# Designing a nanobody against a bacterial DJ-1/PfpI domain

The surface covered by this nanobody, on a bacterial DJ-1/PfpI domain-containing protein, comprised a helix face, an adjacent strand and the loops around them. It mixed acidic and amide side chains with hydrophobic ones. All structures and outcomes here were predicted by a model, and none was measured.

Target: MQRLAEKNVLIVIPKDYYMENEFDPVFEAMNSEGANVLVASGKLKEAVGMKTGRTNPDVLIVDAIEGITGDSYVSAAKGVRQVKGVFHGVIVIGGNGARSYLWKDELLRLLLNDRHRSGMVVAAIGSAVPCLGKADLIQSLEVTTEPGNKKAIKEIEDAKAVVVNDPITSHNRIFTVQNANAIESFLNPFIEEVAKTSLK

Starting nanobody: DVQLVESGGGVVQPGGSLRLSCVASGYTIRNNPVGWYRQAPGKEREKVAHIRRSGRTFYADSAKGRFTISRDESKNTVYLQMNSLRPEDTAAYYCRAFDVLTLEKYWGQGTLVTVSS

The two are predicted to dock like this:
């Protein structure tokens, strides 16, 4: 059945150059499990993929952060409450845009840290894995990333984590995924962890 | 107050077609995802299809290639065109709206679809 009914999953993409073969299967799987899926980015514009893909974010990254609402970003919701614990899972999508736009995104660091501290599940795929290091979530952990991505490996090692050559790693509700080929191995364990989270 | 009213259900033979409608009031379908769920007897409710603000659609595997979701913003209405219907499509079909900023969910009362010889 749909194991993520009543769960909210945020998929974060760079504003451009997102990896379609990471995003598309993740988006499909989360929806197939019945999750409420939102796509977030640094800009509310159509995102250009690494190849020919195009997708539109639903919200800005800042919109997904509990307790941060500004008139310049959120104007529609009267009495915007209940933001804490809003997303039970967050998945950060790689691609060339991850290094260019997500690694240095201070709001993404805050989002990832807040969601994990609240007991929720966080994941990063391929070149997005350094985002978890930037959020100070992977110290002393074994994590994976794109093989041969020297810049991502350096960022991960600078965050005091150990890079391993495994398709996925999982520790304390933190998932890292090597690349698109590993997504099949990632989906079920991630879904099971999100299904265990408390609402709110 | 948000209200969603489904219509278009009925009894149809296998291979037949039905078009479900969901009329919204107190809610603008343009800005948020709207979709269809179904609940077969003895089973849990499941997502069937949705359409997002951008027009991007999702279809469950059971619906792909047979069902088409669409919307008419001028009538504040979402449709589900169901073709090549099978007995396993027999269910109550519910329209659901989802506010992307508040994460609130709004449900219609449902319309029954029966596919039988």
């Amino acid at each position: 059945m749909q194991r993520l009914a009543e769960k909210n999953v945020l998929i974060v993409i760079p504003k451009d150059y997102y990896m379609e073969n990471e995003f598309d299967p993740v988006f499909e799987a989360m929806n197939s499990e019945g999750a409420n899926v939102l796509v977030a980015s640094g800009k509310l514009k159509e995102a250009v993929g690494m190849k020919t893909g195009r997708t539109n974010p639903d919200v800005l990254i800042v919109d997904a952060i509990e307790g941060i609402t500004g008139d310049s970003y959120v104007s529609a919701a009267k009495g915007v409450r209940q933001v804490k614990g809003v997303f039970h899972g967050v998945i950060v999508i790689g691609g060339n845009g991850a290094r260019s736009y997500l690694w240095k995104d201070e709001l993404l660091r805050l989002l990832l840290n807040d969601r994990h501290r609240s007991g929720m599940v966080v994941a990063a795929i391929g070149s997005a894995v350094p985002c978890l290091g930037k959020a100070d979530l992977i110290q002393s952990l074994e994590v994976t990333t794109e093989p041969g991505n020297k810049k991502a490996i350096k960022e991960i090692e600078d965050a005091k984590a150990v890079v391993v050559n495994d398709p996925i790693t999982s520790h304390n509700r933190i998932f890292t995924v090597q690349n698109a080929n590993a997504i099949e191995s990632f989906l079920n364990p991630f879904i099971e962890e999100v299904a265990k989270t408390s609402l709110k | 107050d948000v209200q969603l009213v489904e219509s278009g259900g009925g009894v149809v033979q296998p291979g037949g077609s039905l078009r479900l409608s969901c009329v919204a009031s107190g809610y603008t379908i343009r800005n948020n995802p709207v979709g269809w769920y179904r609940q077969a007897p003895g089973k849990e409710r499941e997502k069937v299809a949705h359409i997002r603000r951008s027009g991007r659609t999702f279809y469950a595997d059971s619906a792909k290639g047979r069902f088409t979701i669409s919307r008419d913003e001028s009538k504040n209405t979402v449709y589900l065109q169901m073709n090549s219907l099978r007995p396993e499509d027999t269910a109550a079909y519910y329209c659901r709206a989802f506010d992307v900023l508040t994460l609130e969910k709004y449900w219609g009362q449902g319309t029954l679809v029966t596919v039988s010889s």

Numbering runs sequentially along each chain rather than following an antibody scheme, and residues belong to the binder unless assigned to the target. Each design was built from, and compared with, the best so far, called the parent sequence.

## 1. L101→V

With L101→V, the binder was predicted to underperform the parent sequence by far. L101, in CDR3, only grazed target V59, yet the shorter, β-branched valine left no reliable binding pose. That faint contact did not explain the loss.

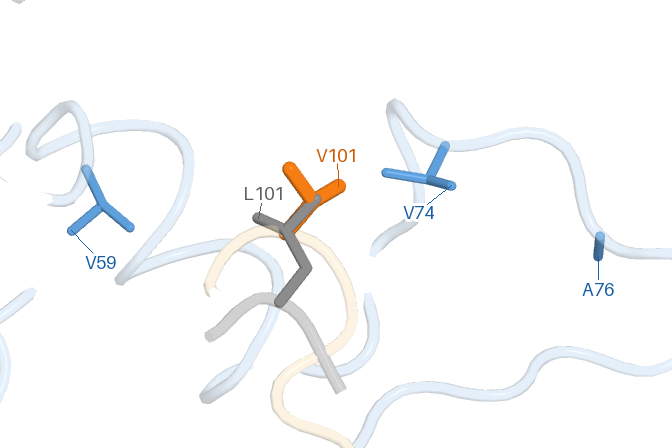
L101→V near target V59, V74 and A76, with the old side chain gray, the new one orange and target residues blue. Only one of the repeated predictions is pictured each time, with dashes for its possible hydrogen bonds; only those that persist from model to model count as bonds in the text.

## 2. R96→G + V100→F

Given R96→G + V100→F, the variant was expected to fall far short of the parent sequence. In CDR3, R96 had hydrogen-bonded to target N36, and V100 had rested against target L38 and V59. The model could not place the variant with confidence. Either the missing side chain or the bulky ring could have been responsible.

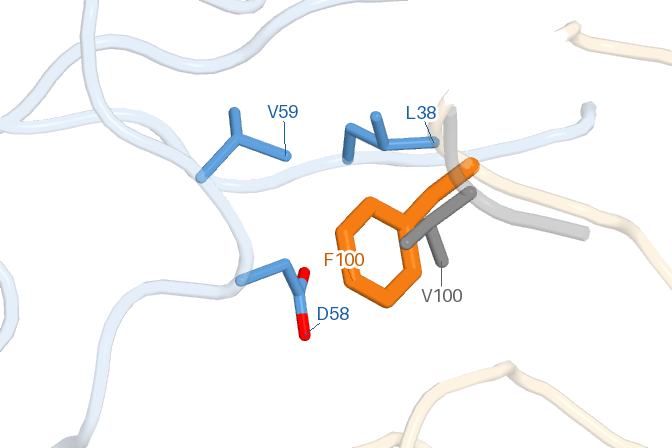
V100→F beside target L38, D58 and V59.

## 3. F98→R + L103→M

For F98→R + L103→M, the prediction was sharply reduced binding. Both CDR3 residues had lain against target L38, with F98 also meeting target N36 and L103 target V86. No dependable pose emerged. A charge may have suited this partly nonpolar patch poorly, though methionine's effect could not be separated.

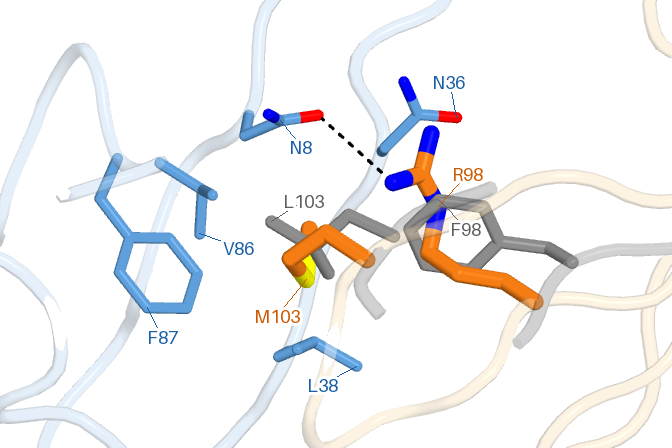
F98→R + L103→M near target N36, L38 and V86.

## 4. T102→V + L103→H

Judged against the parent sequence, T102→V + L103→H conferred greatly diminished predicted binding. T102 had no consistent target contact, whereas L103 touched target L38 and V86. The pose became uncertain, perhaps because polar histidine replaced a hydrophobic contact, although valine could also have disturbed the loop.

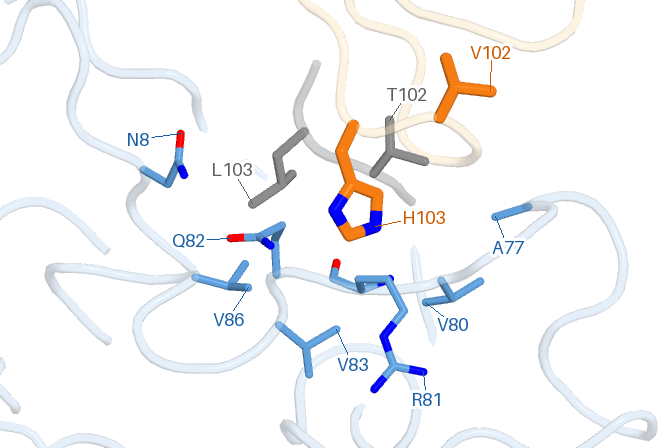
T102→V + L103→H laid onto the earlier design's pose, near target N8, V83 and V86.

## 5. R96→K + L101→F

The binder carrying R96→K + L101→F was predicted to underperform the parent sequence badly, and it lacked a credible pose. Lysine kept the charge but may not have reproduced arginine's hydrogen bond to target N36. Phenylalanine added bulk near target V59, which might also have been costly.

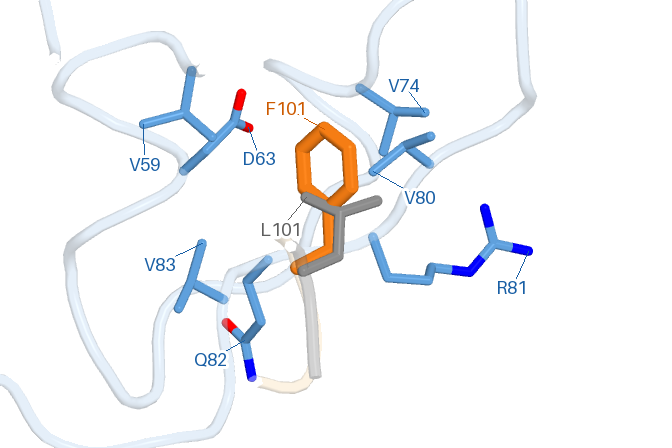
L101→F near target V59, D63 and V74.

## 6. R96→Y

Given R96→Y, the variant was expected to surpass the parent sequence in binding. Tyrosine kept the hydrogen bond to target N36, a neutral amide that needs no charged partner. Elsewhere, T102 gained a backbone-to-backbone hydrogen bond with target K84, and K105 bonded to the backbone of target E6, suggesting a better-seated CDR3. This design became the parent sequence.

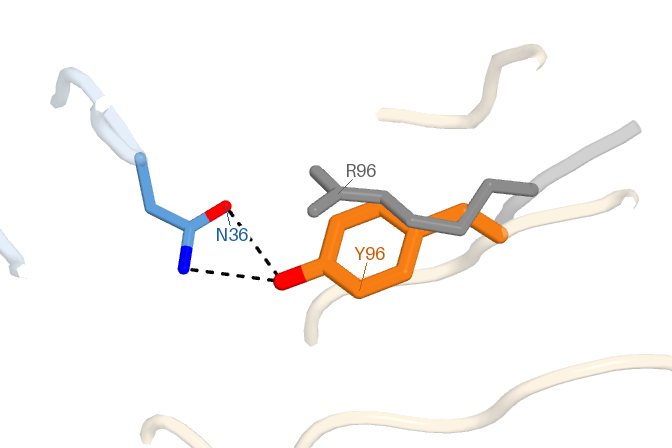
R96→Y beside target N36.

## 7. L101→E + L103→M

The prediction for L101→E + L103→M was much weaker binding. In the new parent sequence, L101 lay against target D63, and L103 against target G85, V86 and F87. The variant had no trustworthy pose. Glutamate might have repelled the aspartate, but methionine, also present in design 3, remained a suspect.

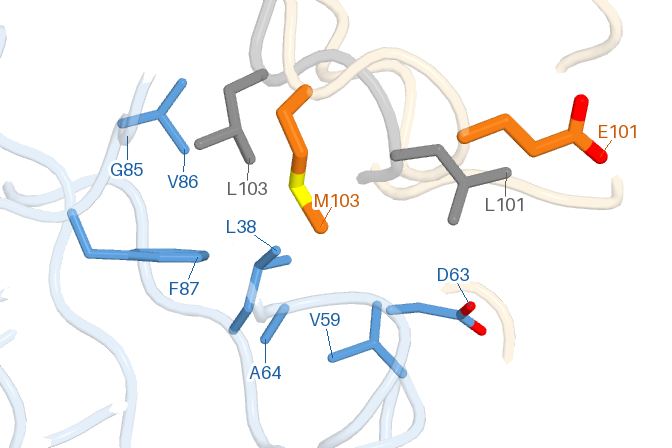
L101→E + L103→M near target D63, V86 and F87.

## 8. E104→D

Relative to the parent sequence, E104→D greatly diminished predicted binding. E104, in CDR3, had leaned on target K84, but aspartate made no lasting contact. T102 lost its backbone bond to the same lysine, although L103 gained contact with target N8. Since the charge was unchanged, side-chain reach probably mattered.

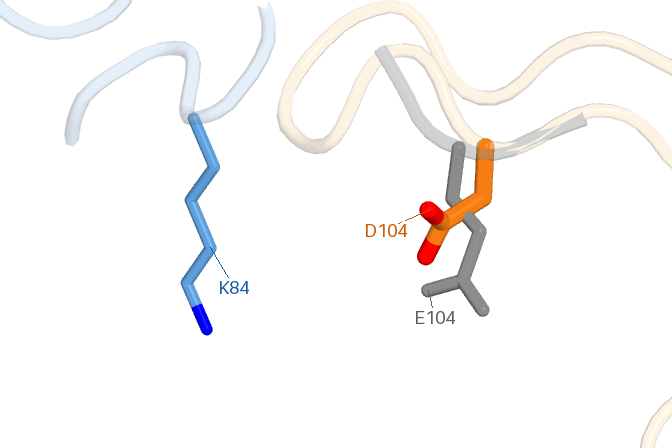
E104→D beside target K84.

## 9. L103→D

With L103→D, the binder was predicted to perform far below the parent sequence. Leucine had nestled against target G85, V86 and F87, and aspartate yielded no reliable pose. This lone substitution implicated position 103 directly, plausibly because a carboxylate is costly to bury against nonpolar groups.

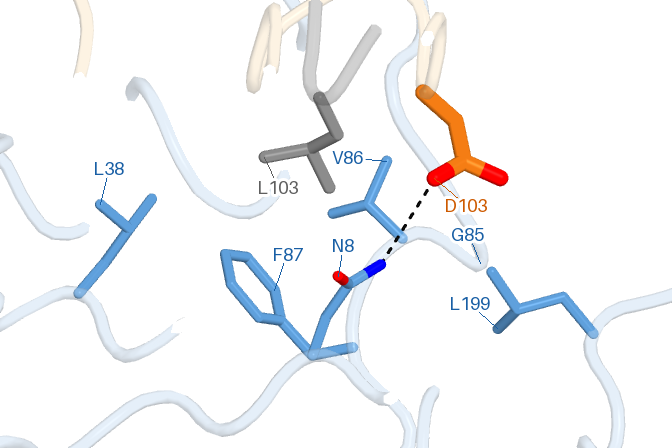
L103→D near target G85, V86 and F87.

## 10. E104→W

Given E104→W, binding was expected to fall well short of the parent sequence. A large neutral ring replaced the glutamate beside target K84, and the model no longer settled on a pose. Together with design 8, this suggested that both glutamate's shape and its charge suited the site.

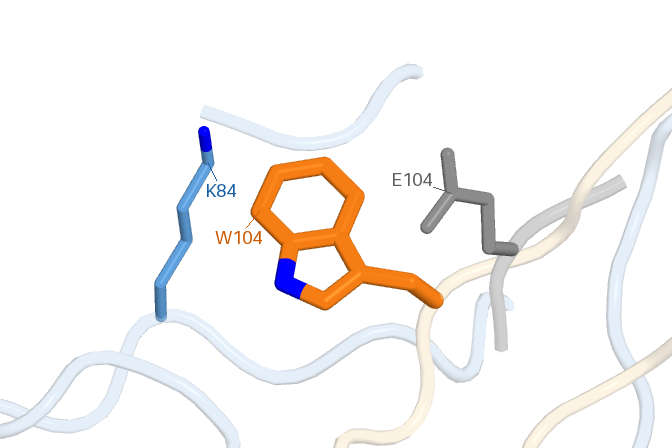
E104→W beside target K84.

## 11. L101→S + L103→S

For L101→S + L103→S, the model predicted a steep drop in binding. The leucines had covered target D63 and the target's G85–F87 stretch, and with serines the pose was unresolved. Lost nonpolar surface was a likely cause, though neither position could be singled out.

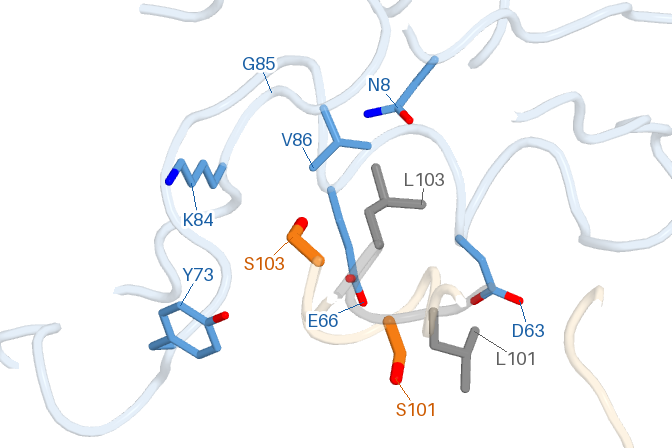
L101→S + L103→S near target D63, G85 and V86.

## 12. K105→Q

Judged against the parent sequence, K105→Q conferred essentially no change in predicted binding. Glutamine kept this CDR3 position's hydrogen bond to the backbone of target E6 and also rested against that residue. Framework R45 gained a salt bridge to target E6, perhaps compensating for the lost charge, while hydrogen bonds around target N31, G34, A35 and N56 were reshuffled. The parent sequence retained lysine.

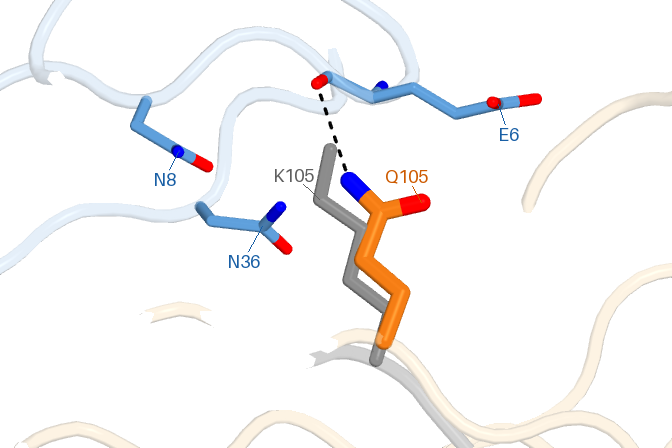
K105→Q near target E6, N8 and N36.

## 13. R52→M + L103→P

The binder with R52→M + L103→P was predicted to underperform the parent sequence severely, with no convincing pose. R52, in CDR2, had touched target F27 and V39, hydrogen-bonded to the backbone of target N56 and formed a salt bridge with target D58. Methionine could supply neither polar interaction, and proline might have distorted CDR3 beside target V86.

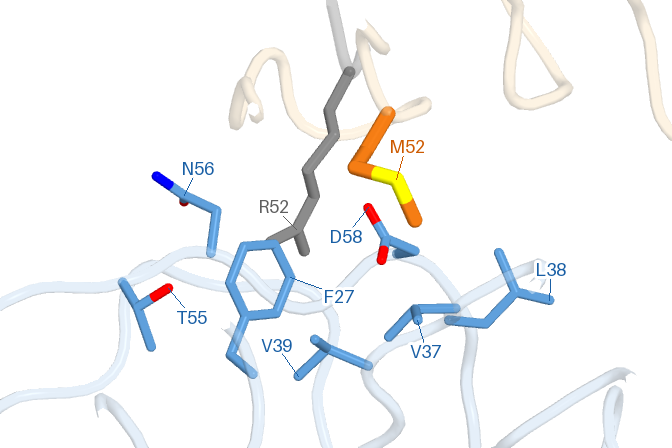
R52→M near target F27, N56 and D58.

## 14. R52→K + F98→R

Given R52→K + F98→R, the variant was expected to bind far more weakly than the parent sequence, and its placement was uncertain. Lysine preserved the charge facing target D58 but lacked arginine's flat, multi-donor tip. F98→R again put a charge where the ring had met target N8, N36 and L38, so lysine could not be judged alone.

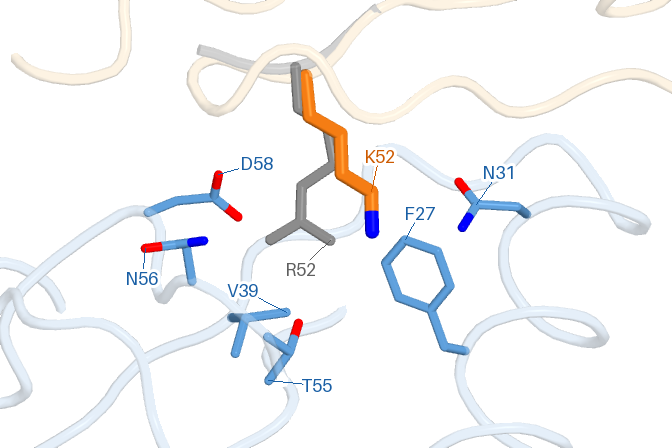
R52→K laid onto the earlier design's pose, near target F27, N56 and D58.

## 15. S54→G

For S54→G, the prediction was greatly enhanced binding. Serine, in CDR2, had pressed against target N56, which glycine only brushed. Meanwhile, R53 gained a hydrogen bond to the backbone of target L44, and V100 reached target D58. Glycine's small size or backbone freedom may have let the loop settle more favorably. This design became the parent sequence.

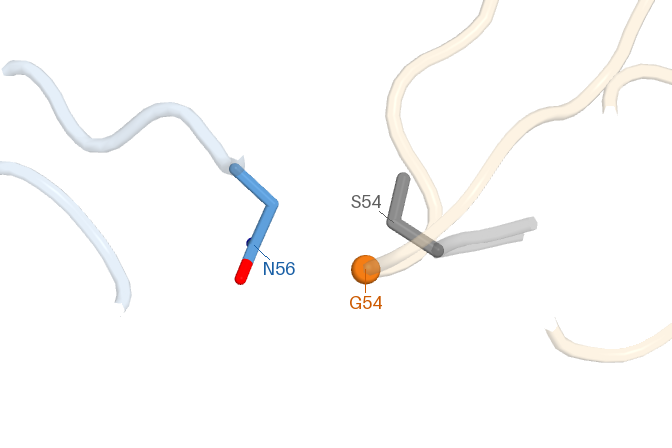
S54→G beside target N56.

## 16. G54→F + R56→M

Against the parent sequence, G54→F + R56→M conferred much poorer predicted binding. R56, in CDR2, had lain against target F23 and F27, formed a salt bridge with target D24 and hydrogen-bonded to target R54 and T55. Methionine only touched target T55. Phenylalanine restored contact with target N56, and framework Y37 bonded to target G34's backbone, but R53 lost its bond to target L44. Either substitution could have contributed.

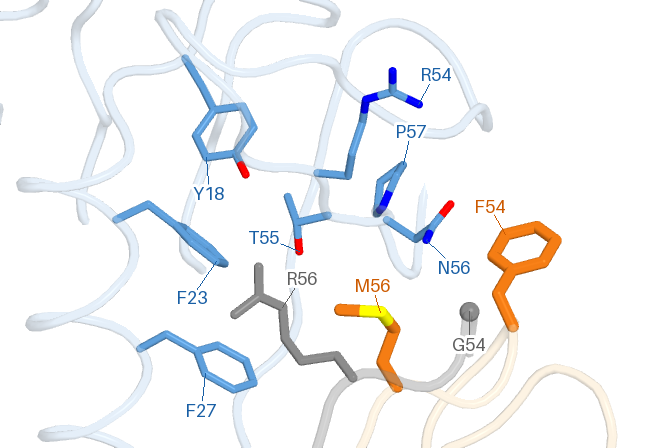
G54→F + R56→M near target F23, F27, T55 and N56.

## 17. F58→G

With F58→G, the binder was predicted to underperform the parent sequence by a wide margin. The CDR2 ring had covered target E28, N31 and S32 on the helix, whereas glycine held no contact, and R53's bond to target L44 disappeared. New interactions, including a salt bridge from D99 to target R81, apparently could not compensate.

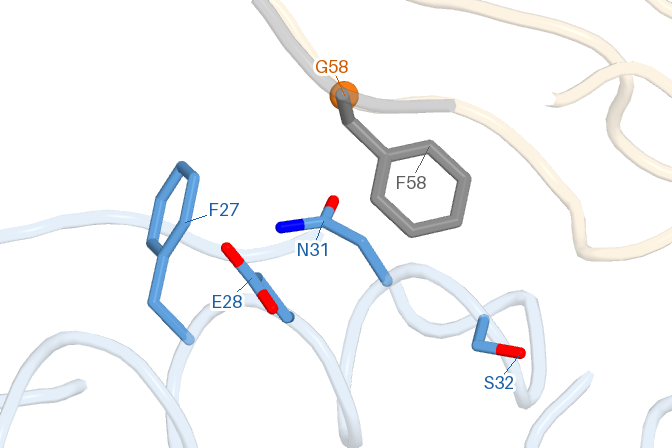
F58→G near target E28, N31 and S32.

## 18. P33→I + F98→L

Given P33→I + F98→L, the variant was expected to surpass the parent sequence. In CDR1, proline had made no persistent contact, while isoleucine lightly touched target V37, L38 and D58. L98 kept contact with target N36 but gave up target L38. The aliphatic pair may have fitted the strand better together, though neither was tested alone. Both were retained.

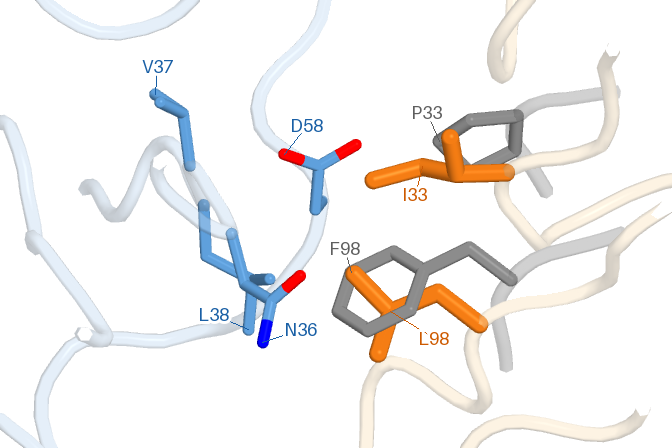
P33→I + F98→L near target N36, V37, L38 and D58.

## What the predictions favored

Design 18 was the best overall, carrying P33→I + S54→G + R96→Y + F98→L. Its interface was modelled with confidence, and its predicted binding far exceeded that of the starting nanobody.

Final nanobody: DVQLVESGGGVVQPGGSLRLSCVASGYTIRNNIVGWYRQAPGKEREKVAHIRRGGRTFYADSAKGRFTISRDESKNTVYLQMNSLRPEDTAAYYCYALDVLTLEKYWGQGTLVTVSS

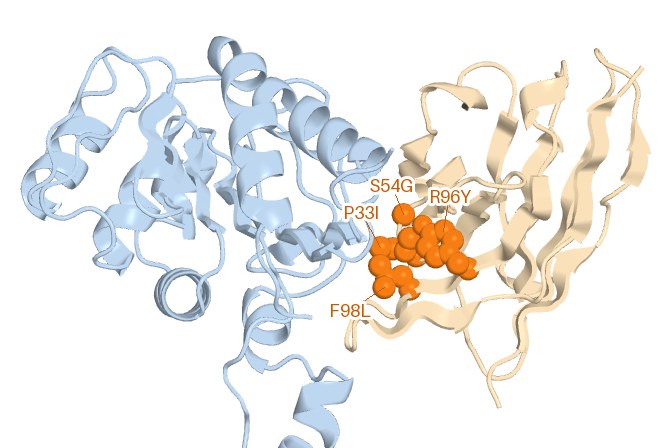
The whole final complex, with the target pale blue, the binder pale orange and side chains that differ from the start as orange spheres.

In CDR2, the predictions favored glycine at 54 and phenylalanine at 58, against the target helix. R52 and R56 paired with target D58 and D24 while flanking target F27, although neither was substituted alone. Framework K47 and K64 added polar contacts with target N31 and E28, but went untested.

Around the target's strand and the neighbouring D63 and F87, the favored surface was aliphatic: I33, L98, V100, L101 and L103. Tyrosine was preferred to arginine at 96, and glutamate to aspartate or tryptophan at 104, though neither made a steady contact in the final model. Position 105 accepted lysine or glutamine.

The clearest things to avoid were shortening L101, making position 103 acidic, resizing E104 and removing the ring at 58. More tentatively, the predictions disfavored a positive charge at 98 and the loss of arginine at 52 or 56.